Researcher: The target is an SRPBCC family protein from Evosea: MSTRVQKSAILNENIDKVWNVLRNFDFPSKIFPVIESSIIEGDSTPTTVGAIRVLKWKTGETNKQRLLELSDLSHKIIYELIESEQTAEVTAYISTIKLIRITESNQTLLTWESEFSADVKKDLINFESKSVSLNLQDLQKFFSK

The starting antibody Fv, with heavy (HC) and light (LC) chains each numbered sequentially, is: VH: QVQLQESGPGLVKPSETLSLTCTVSGFDIRYDALHWVRQAPGKGLEWLGVIFNAEITFYNTPFTSRLTISVDTSKNQFSLKLSSVTAADTAVYYCARSLKRPLQHWGQGTLVTVSS VL: EIVLTQSPDFQSVTPKEKVTITCRASQSVSKYLHWYQQKPDQSPKLLIKHASTLESGIPSRFSGSGSGTDFTLTINSLEAEDAATYYCQQSYEFVSTFGQGTKLEIK

Backbone model:
Amino acid sequence: MSTRVQKSAILNENIDKVWNVLRNFDFPSKIFPVIESSIIEGDSTPTTVGAIRVLKWKTGETNKQRLLELSDLSHKIIYELIESEQTAEVTAYISTIKLIRITESNQTLLTWESEFSADVKKDLINFESKSVSLNLQDLQKFFSK
Amino acid sequence: QVQLQESGPGLVKPSETLSLTCTVSGFDIRYDALHWVRQAPGKGLEWLGVIFNAEITFYNTPFTSRLTISVDTSKNQFSLKLSSVTAADTAVYYCARSLKRPLQHWGQGTLVTVSS
Amino acid sequence: EIVLTQSPDFQSVTPKEKVTITCRASQSVSKYLHWYQQKPDQSPKLLIKHASTLESGIPSRFSGSGSGTDFTLTINSLEAEDAATYYCQQSYEFVSTFGQGTKLEIK
Repeated sequence: MSTRVQKSAILNENIDKVWNVLRNFDFPSKIFPVIESSIIEGDSTPTTVGAIRVLKWKTGETNKQRLLELSDLSHKIIYELIESEQTAEVTAYISTIKLIRITESNQTLLTWESEFSADVKKDLINFESKSVSLNLQDLQKFFSK
Repeated sequence: QVQLQESGPGLVKPSETLSLTCTVSGFDIRYDALHWVRQAPGKGLEWLGVIFNAEITFYNTPFTSRLTISVDTSKNQFSLKLSSVTAADTAVYYCARSLKRPLQHWGQGTLVTVSS
Repeated sequence: EIVLTQSPDFQSVTPKEKVTITCRASQSVSKYLHWYQQKPDQSPKLLIKHASTLESGIPSRFSGSGSGTDFTLTINSLEAEDAATYYCQQSYEFVSTFGQGTKLEIK
């Protein structure tokens, strides 16, 4: 079993509009119904590399994630998990969201990848795979207008 | 106020499927972690499985081939189906909701007896 | 599978005495260990979450400690109403487990 989850979806919206939302690191609460709040910690802005977002689920669990890369040229963000109340502990957990323009239809291809350190358990990989699929459905719903 | 209530037949014949429903109120079932736990007469608690976000399931190892947990969001209900039951499946069955991992809210439990 | 072993299986105790129940995990569960109380013919009730955090509404005579593999539930001044069966539960993994239970009786 791979220690990597890779999923993608077509969003029915042009890349510039999609990116204008997703480039703000606090975007999850705007898009994902399972997220109660998404707050940038401290004095950072949602576009500051090194910013930490605190995600709170509607069930009350929180985690913290640090923005490692934001590329307006490549339409890409990379971030890492630094704290979690919900998932089993792993040494490293890094996610990448990247957008690609579908030129013929002016739609957006969104790719979502998560990589885990080798100490990850199978159940966490399975949970992440299904969670990313649900998140992609929420993204498609949000950008279907 | 959060409430969970188990319902279903109290008697099930061997080899048939045990089917239970938990009706919930006071929270939105779509976004929660929902569990089934059972207790054979005079015995300890046995965790059966969980469903997250109405779709993501994990089952206790001995039950992976027999157990199905599912959600009906339109009725605010989640269910348990346990196939091919034997007398060893006689127990009080509880539904429960977890918050930040522990089982915070519990149903009252319902006894299911497996007997010819 | 993470096995939780409680000790003792049964204890007869005097009111106002201090009671200690242990739970040992077969591998580390970090702080993700919870304690429940179950009185006869009742559903279990959450007492202690995350090893040491007292659940709202639970009397302060209950406390929990430990991390990793060794955990303790303490009842500082036992009351008659504390006669019950106590269970530990790990939630470190998605597939959760309970200890076998510890029954307390009052004499």

Modeller: Every structure and binding outcome here is computed, and none is measured.

Researcher: Would HC F52Y + LC Y92H compromise the binder's hold on the target?

Modeller: Unlikely; the predicted hold tightens greatly, and both mutations carry forward. HC Tyr52 rests against target Phe127, as the phenylalanine does, and LC position 92 only grazes the target with either ring. Elsewhere, HC Arg101 and LC Phe94 gain contact with target Thr87, while HC Asp32 eases off target Thr59 and HC Lys100 loses its backbone hydrogen bond to target Glu61. These shifts don't clearly explain so large a gain.

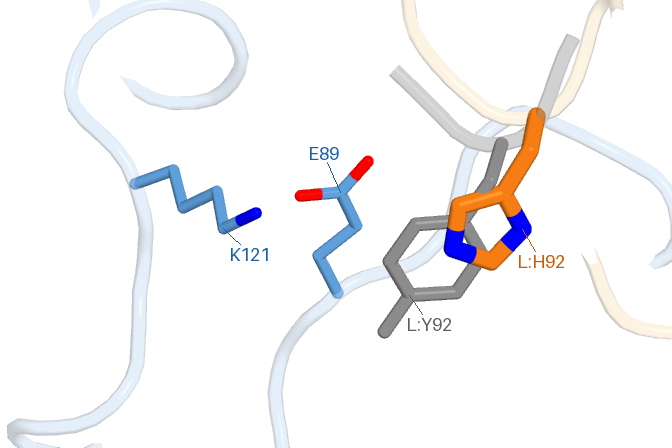
LC Y92H near target Glu89 and Lys121, with the old side chain gray, the new one orange and target residues blue. Here and below, any dashes link polar atoms that lie close in one sampled model; the discussion ignores those that don't recur across predictions.

Researcher: Would HC Y31L + LC V95S strengthen the grip?

Modeller: No, the modelled grip weakens sharply. HC Tyr31 lies against target Pro33, Val34 and Lys58, whereas LC Val95 only brushes target Asp123. Losing the broad ring may be the greater cost, but the variant cannot be placed reliably on the target, so that is an inference.

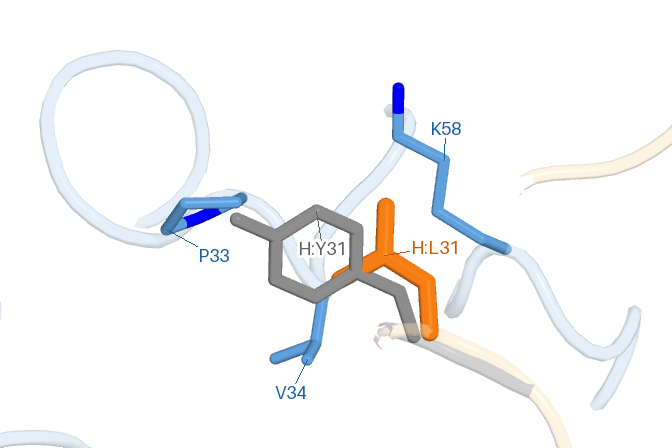
HC Y31L with target Pro33, Val34 and Lys58.

Researcher: Is HC F58R + HC L99H + HC R101Y predicted to improve on the best design so far?

Modeller: No, it is roughly equal and is not kept. The binder sits differently. HC Arg58 exchanges packing against target Asp123 and Phe127 for a salt bridge to that aspartate. HC His99 leaves target Thr59 for Trp57, Glu61, Gln86 and Phe127, hydrogen bonding to the glutamine. HC Tyr101 still meets target Thr87 but lacks arginine's hydrogen bonds to the backbone of target Glu85 and Gln86. Gains and losses may cancel.

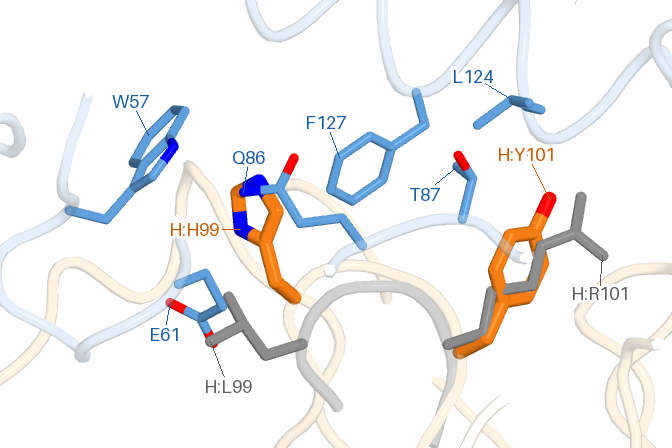
HC R101Y + HC L99H with target Trp57, Glu61, Gln86, Thr87 and Phe127, the old binder laid onto the new pose.

Researcher: How does HC F58Y + HC R101T look for binding?

Modeller: Poor; predicted binding deteriorates badly, and no dependable bound structure emerges. Threonine is probably too short to replace HC Arg101 along target Glu85, Gln86 and Thr87, while tyrosine adds a hydroxyl where HC Phe58 meets target Asp123 and Phe127. Either could be responsible.

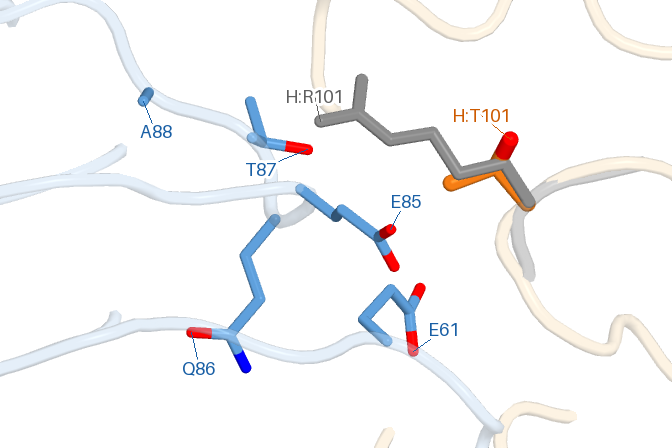
HC R101T with target Glu61, Glu85, Gln86 and Thr87, the variant laid onto the earlier design's pose.

Researcher: What happens to binding with HC A33R + HC P102A?

Modeller: It is predicted to improve, making this the best design so far. HC Ala33 hardly reaches target Thr59, but arginine lies against it, hydrogen bonds to it and forms a salt bridge with target Glu61. HC Lys100 also regains its backbone bond to that glutamate. HC position 102 makes no lasting contact either way, although removing proline might relax the loop, so the credit cannot be assigned.

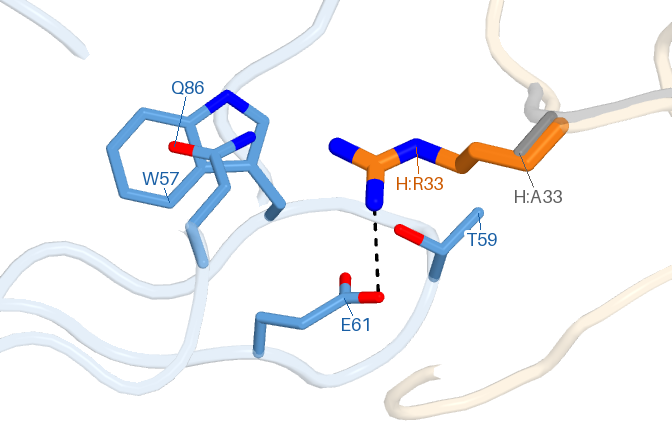
HC A33R with target Trp57, Thr59, Glu61 and Gln86.

Researcher: Would LC Q27W + LC E93W compromise the hold?

Modeller: Yes, the computed hold is weaker. LC Trp93 lies against target Thr87, Lys121 and Leu124 but gives up glutamate's salt bridge to that lysine. LC Gln27 skims the same lysine, while tryptophan there finds no stable partner. The added bulk apparently fails to repay the lost charge pair.

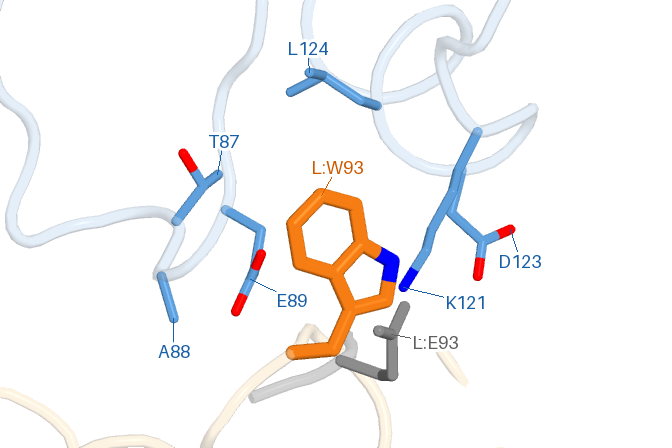
LC E93W with target Thr87, Lys121, Asp123 and Leu124.

Researcher: Would HC R33A + HC A102P + LC H92E strengthen the grip?

Modeller: No, the predicted grip is much weaker. The HC mutations undo the last gain, removing arginine's bonds to target Thr59 and Glu61. LC Glu92, like histidine, grazes target Ala88, but it also approaches target Glu89, where repulsion between like charges may add to the loss.

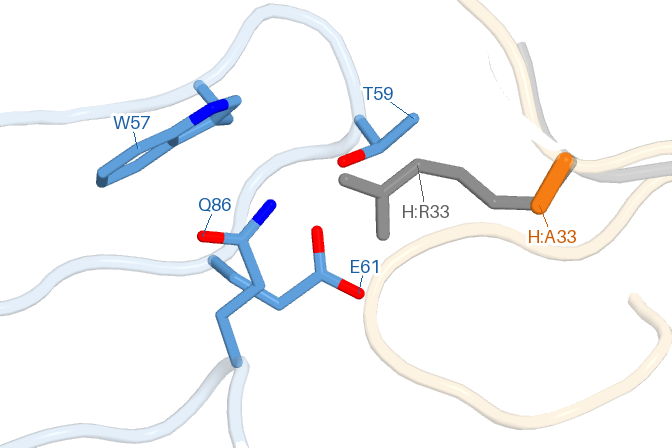
HC R33A with target Trp57, Thr59, Glu61 and Gln86.

Researcher: Is HC I56V + HC F58H + LC E93R an improvement on the best design so far?

Modeller: No, it is predicted to be a large step backward. Its placement is too uncertain to read new contacts. Valine shortens HC Ile56, which spans target Phe127, Lys130, Ser131 and Leu134. Histidine makes the ring at HC position 58 smaller and more polar, and LC Arg93 puts a positive charge where glutamate pairs with target Lys121. All three could hurt.

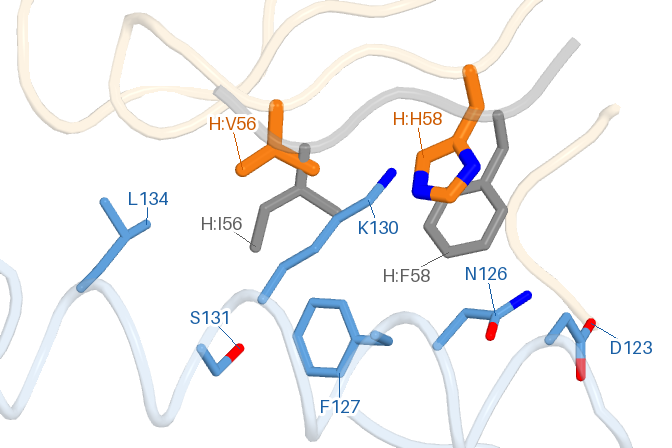
HC I56V + HC F58H with target Asp123, Phe127, Lys130, Ser131 and Leu134.

Researcher: How does HC Y52W + HC F58W look?

Modeller: Poor; modelled binding falls steeply. Both tryptophans still touch target Phe127, but HC position 58 loses target Asp123. Two larger rings may fit badly around one phenylalanine, though the contacts alone don't account for the size of the drop.

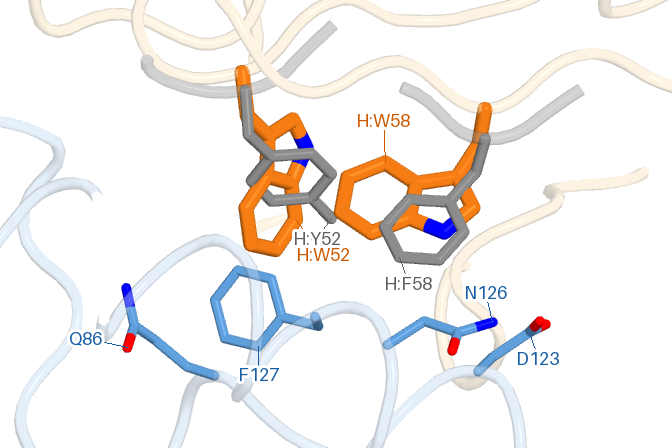
HC F58W + HC Y52W with target Gln86, Asp123, Asn126 and Phe127.

Researcher: What happens if we go with HC Y31F + HC F58S + HC K100R?

Modeller: Binding is expected to get much weaker. HC Phe31 keeps target Pro33 and Val34 but loses Lys58, and HC Ser58 no longer holds target Asp123 or Phe127. HC Arg100 keeps lysine's contacts, adding a backbone hydrogen bond with target Thr59 and a salt bridge with target Glu85. The lost packing seems to outweigh those additions.

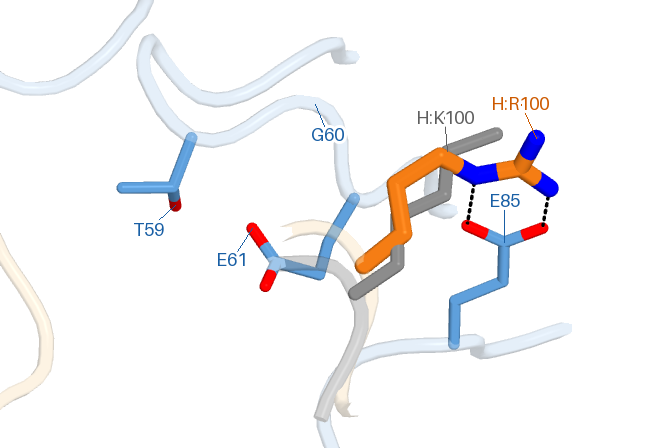
HC K100R with target Thr59, Gly60, Glu61 and Glu85.

Researcher: Would HC D32A + HC R33A + LC H92Y compromise the hold?

Modeller: Unlikely; the predicted hold tightens, and this becomes the best design so far. Where histidine only skims the surface, LC Tyr92 lies against target Thr87 and makes a backbone hydrogen bond to it. LC Tyr32 gains a bond to the backbone of target Gln86. HC Arg33's bonds disappear, as does HC Lys100's to target Glu61, but HC Arg101 now pairs with that glutamate. HC position 32 merely grazes target Thr59 either way, though shedding its negative charge may suit the acidic patch nearby.

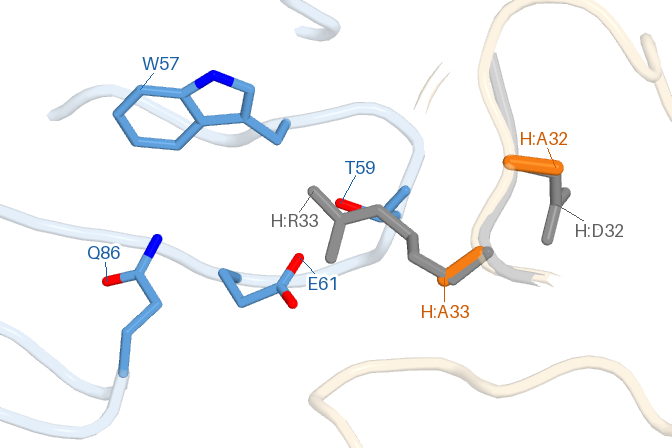
HC R33A + HC D32A with target Trp57, Thr59, Glu61 and Gln86.

Researcher: Would HC S98T + HC R101F + LC V95T strengthen the grip?

Modeller: No, the computed grip weakens. HC Phe101 covers target Glu61, Glu85, Gln86 and Thr87, but cannot make arginine's salt bridge to Glu61 or hydrogen bond to Thr87. That is the likeliest cause, since HC position 98 and LC position 95 keep their glancing contacts with target Thr59 and Asp123, respectively.

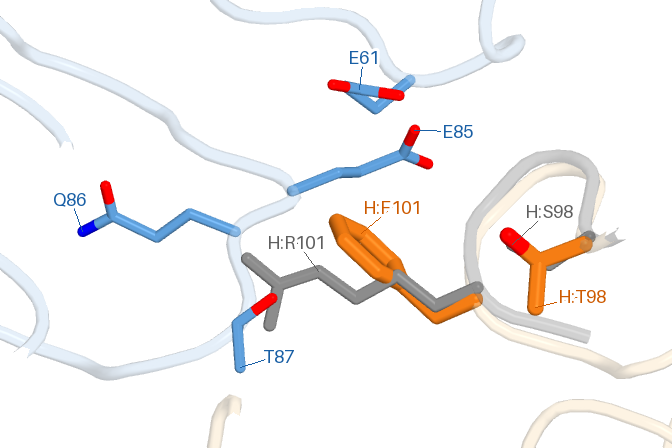
HC R101F + HC S98T with target Glu61, Glu85, Gln86 and Thr87.

Researcher: Is HC F58I + LC F94P predicted to beat the best design so far?

Modeller: No, it falls far behind. HC Ile58 keeps target Phe127 but loses Asp123, while LC Pro94 keeps target Asp123 but loses Leu124 and Phe127. Hydrogen bonding to the backbone of target Gln86 also passes from LC Tyr32 to HC Arg101. Removing both rings probably leaves the target helix poorly covered.

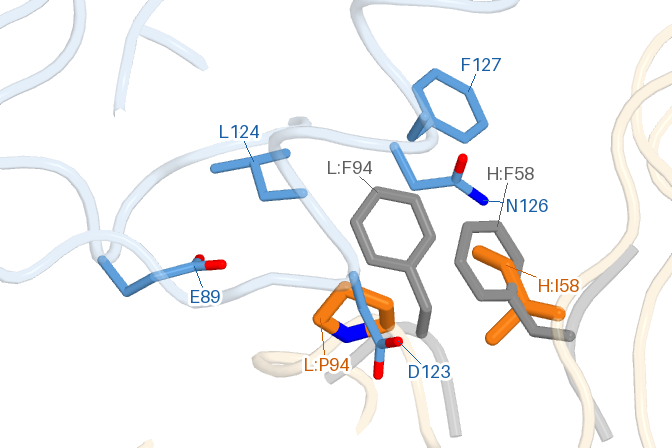
LC F94P + HC F58I with target Asp123, Leu124, Asn126 and Phe127.

Researcher: How does HC S98D + HC R101Y look for binding?

Modeller: Poor; predicted binding deteriorates. HC Tyr101 touches target Glu61, Gln86 and Thr87, but offers the glutamate a hydrogen bond in place of a salt bridge. HC Asp98 loses serine's faint contact with target Thr59. A more negative loop may suit this acidic region less well, despite a new backbone bond between LC Tyr92 and target Ala88.

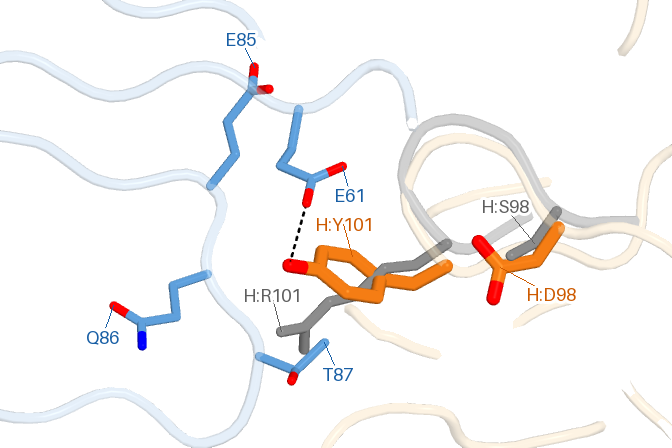
HC R101Y + HC S98D with target Glu61, Glu85, Gln86 and Thr87.

Researcher: Which design ranks highest overall?

Modeller: The one differing from the start by HC D32A + HC F52Y + HC P102A. It is predicted to bind far better, with a confidently modelled interface: VH: QVQLQESGPGLVKPSETLSLTCTVSGFDIRYAALHWVRQAPGKGLEWLGVIYNAEITFYNTPFTSRLTISVDTSKNQFSLKLSSVTAADTAVYYCARSLKRALQHWGQGTLVTVSS VL: EIVLTQSPDFQSVTPKEKVTITCRASQSVSKYLHWYQQKPDQSPKLLIKHASTLESGIPSRFSGSGSGTDFTLTINSLEAEDAATYYCQQSYEFVSTFGQGTKLEIK

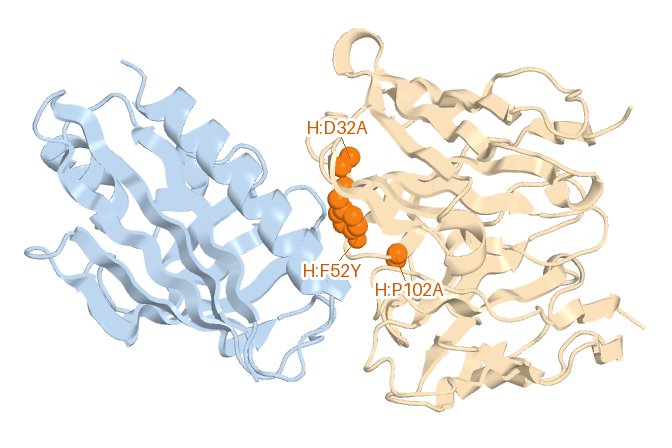
The final complex, target pale blue and binder pale orange, with side chains that differ from the start as orange spheres.

Researcher: What does this target want from a binder?

Modeller: The predictions favor hydrophobic cover for the target helix around Phe127, supplied by HC Tyr52, HC Ile56, HC Phe58 and LC Phe94, along with HC Tyr31 against target Pro33, Val34 and Lys58. They also favor opposite charges: HC Lys100 with target Glu85, HC Arg101 with target Glu61, and LC Glu93 with target Lys121. LC Tyr32 and LC Tyr92 add packing and hydrogen bonds along the target loop from Glu85 to Thr87, while arginine at HC position 33 appears dispensable.

They disfavor shrinking the helix-facing side chains, enlarging them to tryptophan, trading salt bridges for aromatic bulk, or adding acids near target glutamates. Replacing HC Phe58 or HC Arg101 breaks even only in the variant that adds HC His99 and sits differently. Because every variant combines mutations, these preferences for single positions remain inferences.